The surface this binder covers is mostly helical, with loops alongside, and it mixes charged side chains with nonpolar ones. It belongs to an L-rhamnose mutarotase from Actinomycetes, and the binder is a nanobody of 112 residues. Every structure and outcome here is a model's prediction, and none has been checked at the bench.

Target sequence: MKNHAFTIRLKDEAAAEKYIALHREVWPEIVGPGGALDTIGVRKLQIFHIDPLTLFMYVEAEDHFEPVRDFLRANDLHPRVQEWDDMMHADGGLLERHPGNDGKLNWAPMRRIHHVDFTGVLPDLEDE

Starting nanobody: EVQLVESGGGLVQAGGSLRLSCVASGIISDDAILAWYRQPPGNERDWVATIFREPTFYADSVKGRFTVSRDNAKNTLYLQMNSLEPEDTATYYCWDADRRIWGQGTLVTVSS

Predicted starting complex, target first:
Amino acid sequence: MKNHAFTIRLKDEAAAEKYIALHREVWPEIVGPGGALDTIGVRKLQIFHIDPLTLFMYVEAEDHFEPVRDFLRANDLHPRVQEWDDMMHADGGLLERHPGNDGKLNWAPMRRIHHVDFTGVLPDLEDE
Amino acid sequence: EVQLVESGGGLVQAGGSLRLSCVASGIISDDAILAWYRQPPGNERDWVATIFREPTFYADSVKGRFTVSRDNAKNTLYLQMNSLEPEDTATYYCWDADRRIWGQGTLVTVSS
Repeated sequence: MKNHAFTIRLKDEAAAEKYIALHREVWPEIVGPGGALDTIGVRKLQIFHIDPLTLFMYVEAEDHFEPVRDFLRANDLHPRVQEWDDMMHADGGLLERHPGNDGKLNWAPMRRIHHVDFTGVLPDLEDE
Repeated sequence: EVQLVESGGGLVQAGGSLRLSCVASGIISDDAILAWYRQPPGNERDWVATIFREPTFYADSVKGRFTVSRDNAKNTLYLQMNSLEPEDTATYYCWDADRRIWGQGTLVTVSS
């Protein structure tokens, strides 16, 4: 089990309101059992909003999961997954483009600098 | 270069069954995302089913009637089509999502 963290910015406050509203009920093809996130090996996913426009995403996933490859590949599992991705990341979407990701994954990866785990099994560190 | 070749199409009566095969000319990774699409006459290509390892995904119009499967030893993707309806008439294509390649298609005609 590995964990990953990402940050991204929303385009504006109207986008932030819409983003939050959409995440009250994310589509089952994405978040449901047997949906895209489950299928690519994501086990926990949390998104936090920091006013005004900053998002933080935390992911725990199986060891074979590679965020850049597998978040993009999820779009090929079901057309609704691609539709959701377009609402978020395409031109006219809710999220700003992050220039450091070479256009493959719009979320910017974050480097973990500290970790404590009292549950007995430590997740492997992401290679950086 | 990997090529995909579909086979198994043909004429079938409504309520019948067919099994389509899609054979790859090279090795397909166990981790590959493979799909079936269909193009009805005069219409756009529609998604039918996807397989990624064991998990499978189906368009609502085919759930419970169609089953996608794969045999990695033979580099082959299958589509079992049961309880066929005239609306299932289309050219069926296999798709390798990682390589972004299509097969040439196989025609399925379902008669009343």

Residues are numbered sequentially along each chain, so nanobody positions may differ from standard antibody numbering. At the outset, the binder's Ile33, Thr50, Phe52 and Phe57 gather around the target's Leu77. Nearby, binder Asp31 and Asp98 form salt bridges with target Arg73, and binder Arg100 pairs with target Asp76. Each mutant carries one change and is compared with the incumbent, the best design so far.

Before T50I goes on the order sheet, does it hurt binding to the target?

Prediction: Yes, binding suffers. The binder's Thr50, in CDR2, rests against target Leu77 and hydrogen-bonds to its backbone. Isoleucine keeps the nonpolar contact but has no hydroxyl to make that bond. Binder Thr56 picks up a bond to the same backbone while neighboring contacts shuffle, apparently without making up the loss. Thr50 stays.

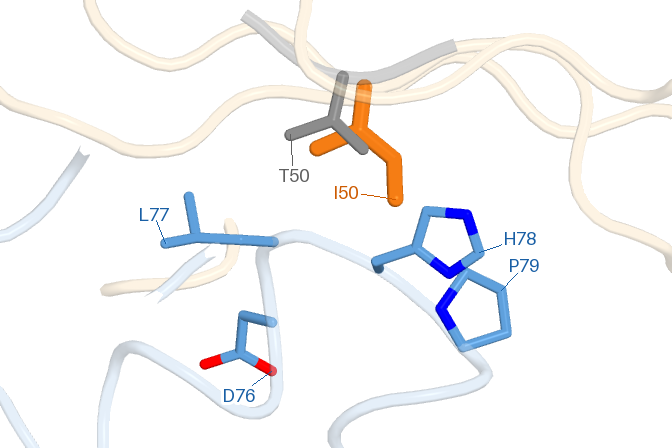
T50I beside target Asp76, Leu77, His78 and Pro79, with the old side chain in gray, the new one in orange and target residues in blue. These views use one predicted model apiece and draw its polar contacts as dashes; the discussion ignores those that don't recur across predictions.

True or false: R100N makes the nanobody a weaker binder.

Prediction: True, it becomes weaker. Arg100, in the binder's CDR3, forms a salt bridge with target Asp76, whereas the shorter, neutral asparagine finds no lasting partner. Binder Arg53 also ends up near the like charge of target Arg69. Removing a positive charge beside an acidic residue is a plausible cause, and Arg100 is kept.

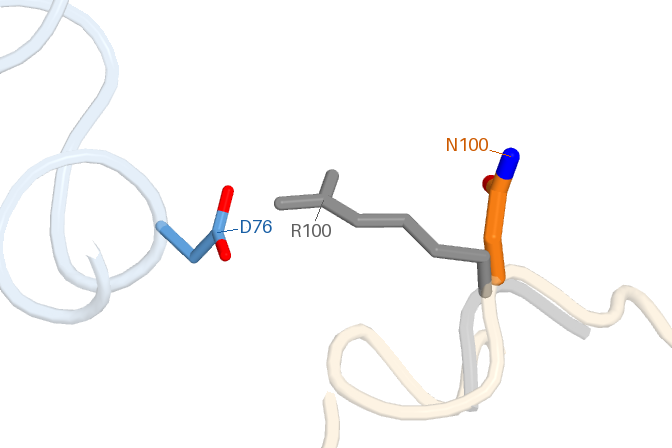
R100N and target Asp76.

Is R53H expected to enhance affinity or reduce it?

Prediction: Neither. The binder's Arg53, in CDR2, hydrogen-bonds to His64 in a target loop, and histidine makes no stable contact in its place. That bond seems to be worth little, as is common when water can stand in for a polar partner. The incumbent is unchanged.

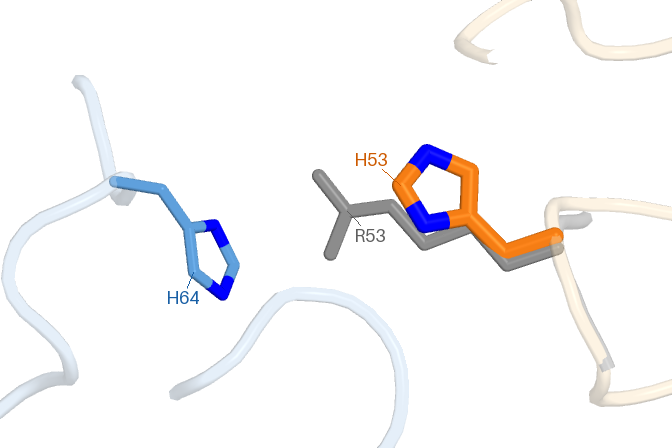
R53H and target His64.

True or false: the I33R mutant binds less tightly than the incumbent.

Prediction: True, and by a wide margin. Ile33, in the binder's CDR1, nestles against target Arg73, Asp76 and Leu77. With arginine there, the model cannot place the binder reliably, so there are no new contacts to read. A long, positive side chain probably fits badly between a leucine and another arginine, even with an aspartate nearby. Ile33 stays.

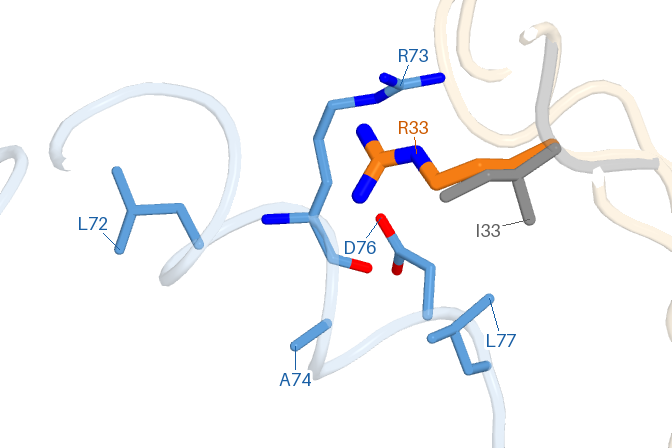
I33R laid onto the earlier design's pose, near target Arg73, Asp76 and Leu77.

Would you expect A32S to loosen the binder's hold?

Prediction: No, it tightens it. The binder's Ala32, in CDR1, only grazes target Arg73, and serine does the same. Elsewhere, binder Arg53 now lies near target Arg69 and Arg73, hardly an obvious benefit for three positive charges. The contacts do not explain the gain, but this mutant becomes the incumbent.

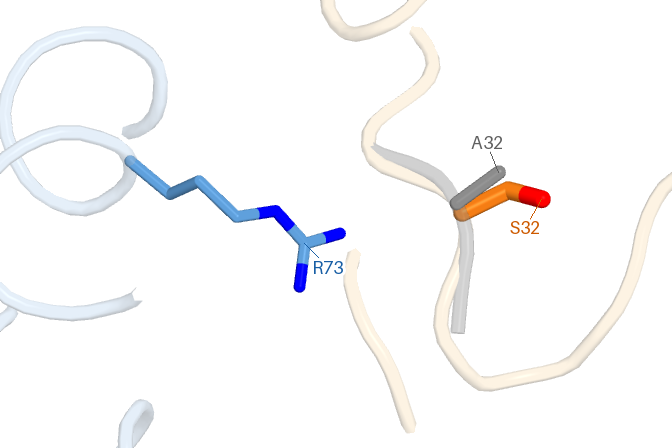
A32S and target Arg73.

Does P55H make this a better binder?

Prediction: Yes, it does. The binder's Pro55, in CDR2, leans on Thr39 in a target helix. Histidine preserves that contact and adds a hydrogen bond to the same residue. Threonine offers both a methyl group and a hydroxyl, so a polar ring may suit it better, though replacing proline also frees the binder's backbone. The incumbent now carries A32S and P55H.

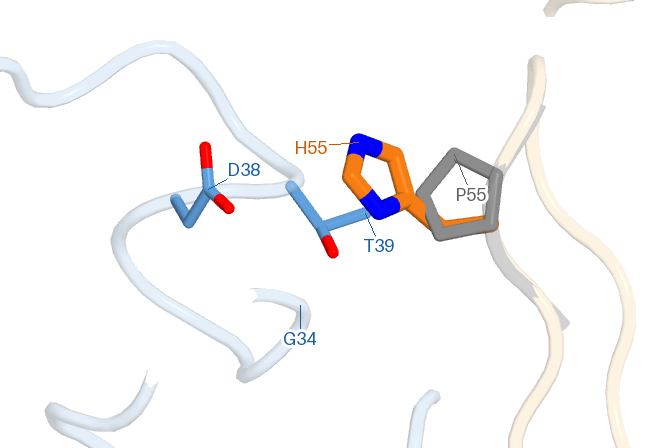
P55H beside target Gly34, Asp38 and Thr39.

Say we order I33V: does it hurt binding?

Prediction: No, it is essentially neutral. Valine, one carbon smaller than the binder's Ile33, keeps contact with target Leu77 but falls short of Arg73 and Asp76. Binder Arg53 gains a hydrogen bond to the backbone of target Ile40, while binder His55 loses its bond to Thr39. Nonpolar contact with Leu77 may be the main job at position 33. With no gain, isoleucine remains.

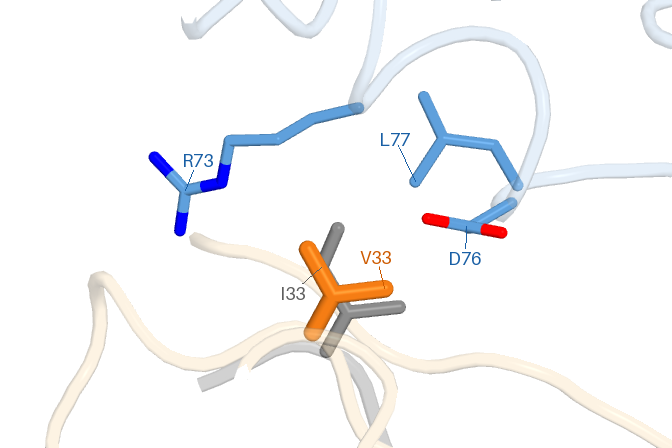
I33V against target Arg73, Asp76 and Leu77.

True or false: F57T weakens binding to the target.

Prediction: True, it weakens it. The ring of binder Phe57, in CDR2, spreads across target Gly35, Thr39, Leu77 and His78. Threonine trades that coverage for a hydrogen bond to the Leu77 backbone, and the bond from binder His55 to Thr39 disappears too. The new polar contact seems a poor exchange for a broad, flat surface, and Phe57 stays.

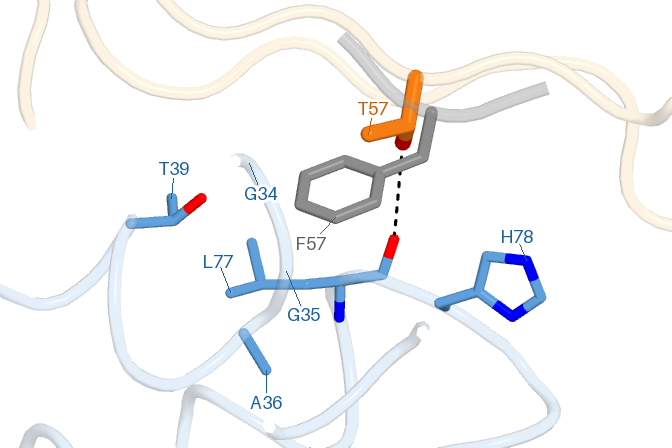
F57T among target Gly35, Thr39, Leu77 and His78.

Should F52P be affinity-enhancing or affinity-reducing?

Prediction: Neither. In the binder's CDR2, Phe52 lies against target Thr39, Arg73 and Leu77, and proline's compact ring still meets Thr39 and Leu77. The surroundings adjust: binder Asp31 gains a salt bridge with target Arg69, while binder Arg53 leaves both that arginine and His64. Gains and losses may cancel, but an aromatic ring appears dispensable here. The incumbent keeps Phe52.

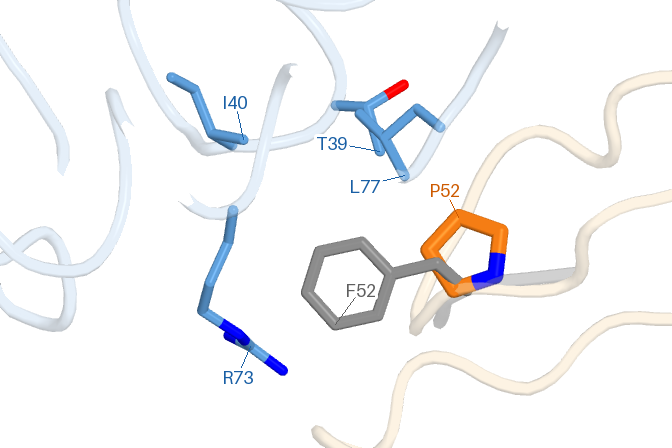
F52P with target Thr39, Ile40, Arg73 and Leu77.

True or false: the F57V mutant holds the target less tightly than the incumbent does.

Prediction: True, less tightly. Valine is nonpolar like the binder's Phe57, but it only brushes target Leu77 and His78 and misses Gly35 and Thr39. Greasiness alone is apparently not enough to span this patch, and the change is dropped.

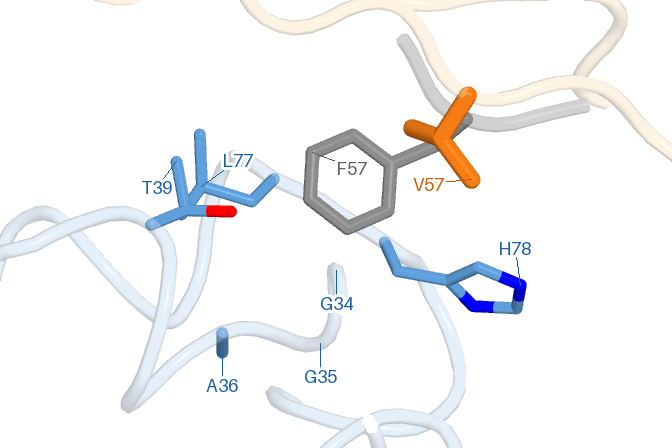
F57V near target Gly35, Thr39, Leu77 and His78.

Would you expect T50L to loosen the nanobody's grip?

Prediction: Yes, it loosens greatly. Like isoleucine, leucine at binder position 50 touches target Leu77 but cannot hydrogen-bond to its backbone. Binder Phe57 also loses its packing against Gly35 and Leu77, and binder His55 its bond to Thr39. The extra bulk may disturb the neighbors on top of costing the bond. Thr50 remains.

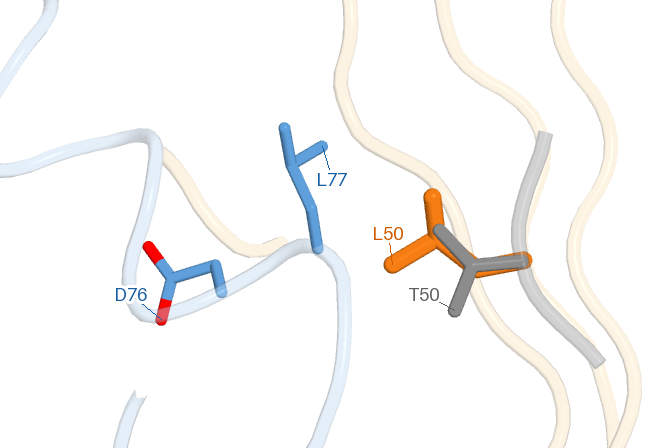
T50L beside target Asp76 and Leu77.

Does R100K give a better binder?

Prediction: No, it is much the same. Lysine does not sustain the salt bridge from binder Arg100 to target Asp76, and the hydrogen bonds from binder Arg53 to His64 and His55 to Thr39 also lapse. Since lysine is tolerated and asparagine is not, positive charge in this area may matter more than a fixed pairing. The incumbent stands.

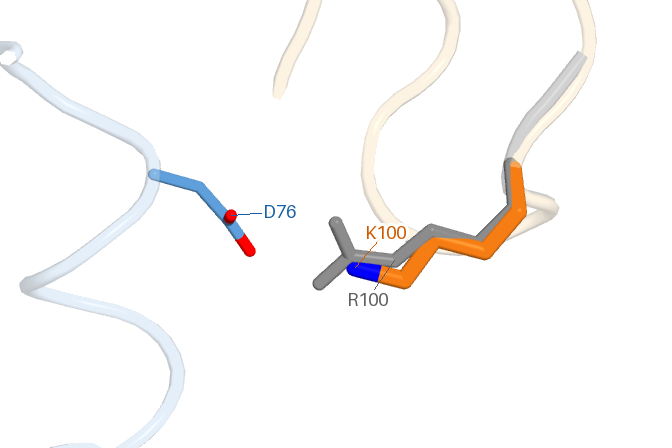
R100K and target Asp76.

Before we order F57L, does it harm binding?

Prediction: Yes, binding suffers. Leucine is larger than valine, yet it only skims target Gly34 and Leu77 instead of covering the patch under binder Phe57. The bond from binder His55 to Thr39 is lost as well. A branched chain seems unable to replace a flat ring here, so Phe57 stays.

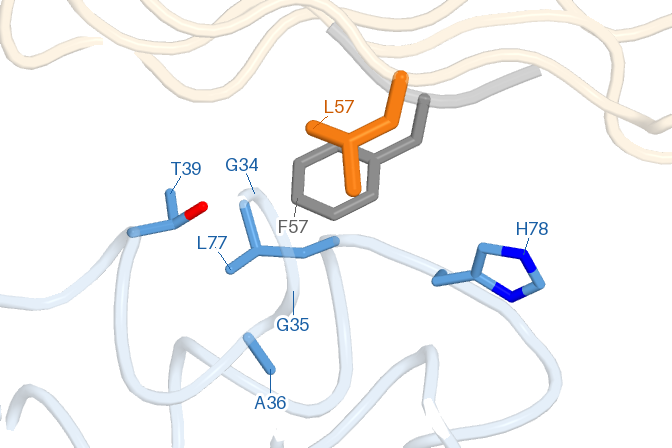
F57L among target Gly34, Thr39, Leu77 and His78.

True or false: Y58L turns the nanobody into a weaker binder.

Prediction: False; binding barely shifts. The binder's Tyr58, in CDR2, makes only glancing contact with target His78, as does leucine. Though next to Phe57 in sequence, it sits at the fringe of the interface, which probably explains the indifference. Tyr58 is retained.

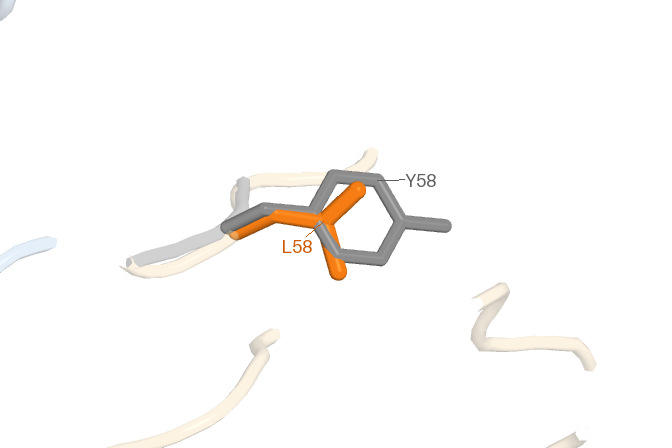
Y58L, with no target residue close enough to be drawn.

Is I33R expected to raise or lower affinity now that the binder carries Ser32 and His55?

Prediction: It is expected to lower it sharply. Again the model finds no trustworthy placement once binder Ile33 gives up its snug seat against target Arg73, Asp76 and Leu77. The two accepted changes do not rescue what looks like a mismatch of size and charge, and Ile33 stays.

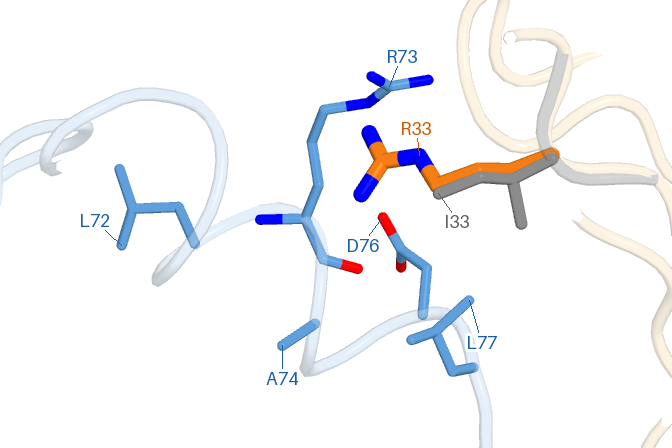
I33R overlaid on the earlier design's pose, beside target Arg73, Asp76 and Leu77.

True or false: the F57W mutant binds less tightly than the incumbent.

Prediction: False; binding is roughly equal. Like the binder's Phe57, tryptophan covers target Thr39, Leu77 and His78. It gives up Gly35 and hydrogen-bonds to the backbone of Gly34, while binder His55 loses its bond to Thr39. This is the only replacement tried here that holds level, which suggests that a broad aromatic face is what counts. Phe57 is kept.

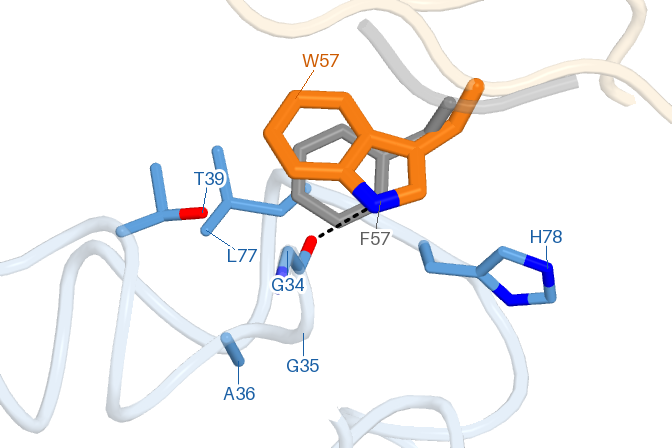
F57W against target Gly34, Thr39, Leu77 and His78.

The best design overall is the starting nanobody plus A32S and P55H. It is predicted to bind far better than the start, with a confidently modelled interface.

Final nanobody: EVQLVESGGGLVQAGGSLRLSCVASGIISDDSILAWYRQPPGNERDWVATIFREHTFYADSVKGRFTVSRDNAKNTLYLQMNSLEPEDTATYYCWDADRRIWGQGTLVTVSS

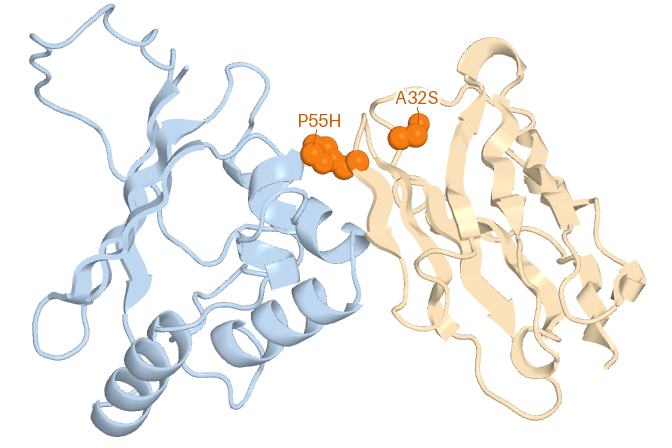
The final complex, with the target in pale blue, the binder in pale orange and the changed side chains, A32S and P55H, as orange spheres.

What does this target want? The predictions favor a close fit around its Leu77: a modest nonpolar side chain at binder position 33, a threonine at 50 that can bond to the leucine's backbone, and an aromatic ring at 57 reaching across Thr39 and His78. They also favor a positive residue at binder position 100, near target Asp76.

Histidine is preferred to proline at binder position 55, although its bond to Thr39 can vanish at little computed cost, and serine to alanine at 32, for reasons the contacts leave open. Binder positions 52, 53 and 58 each tolerate the one replacement tried. The salt bridges from binder Asp31 and Asp98 to target Arg73, and the framework Trp47 against target His78 and Pro79, feature in the final model, but those residues are never varied.

On these predictions, the things to avoid in the binder are arginine at 33, bulkier nonpolar residues at 50, smaller nonaromatic ones at 57, and loss of the positive charge at 100.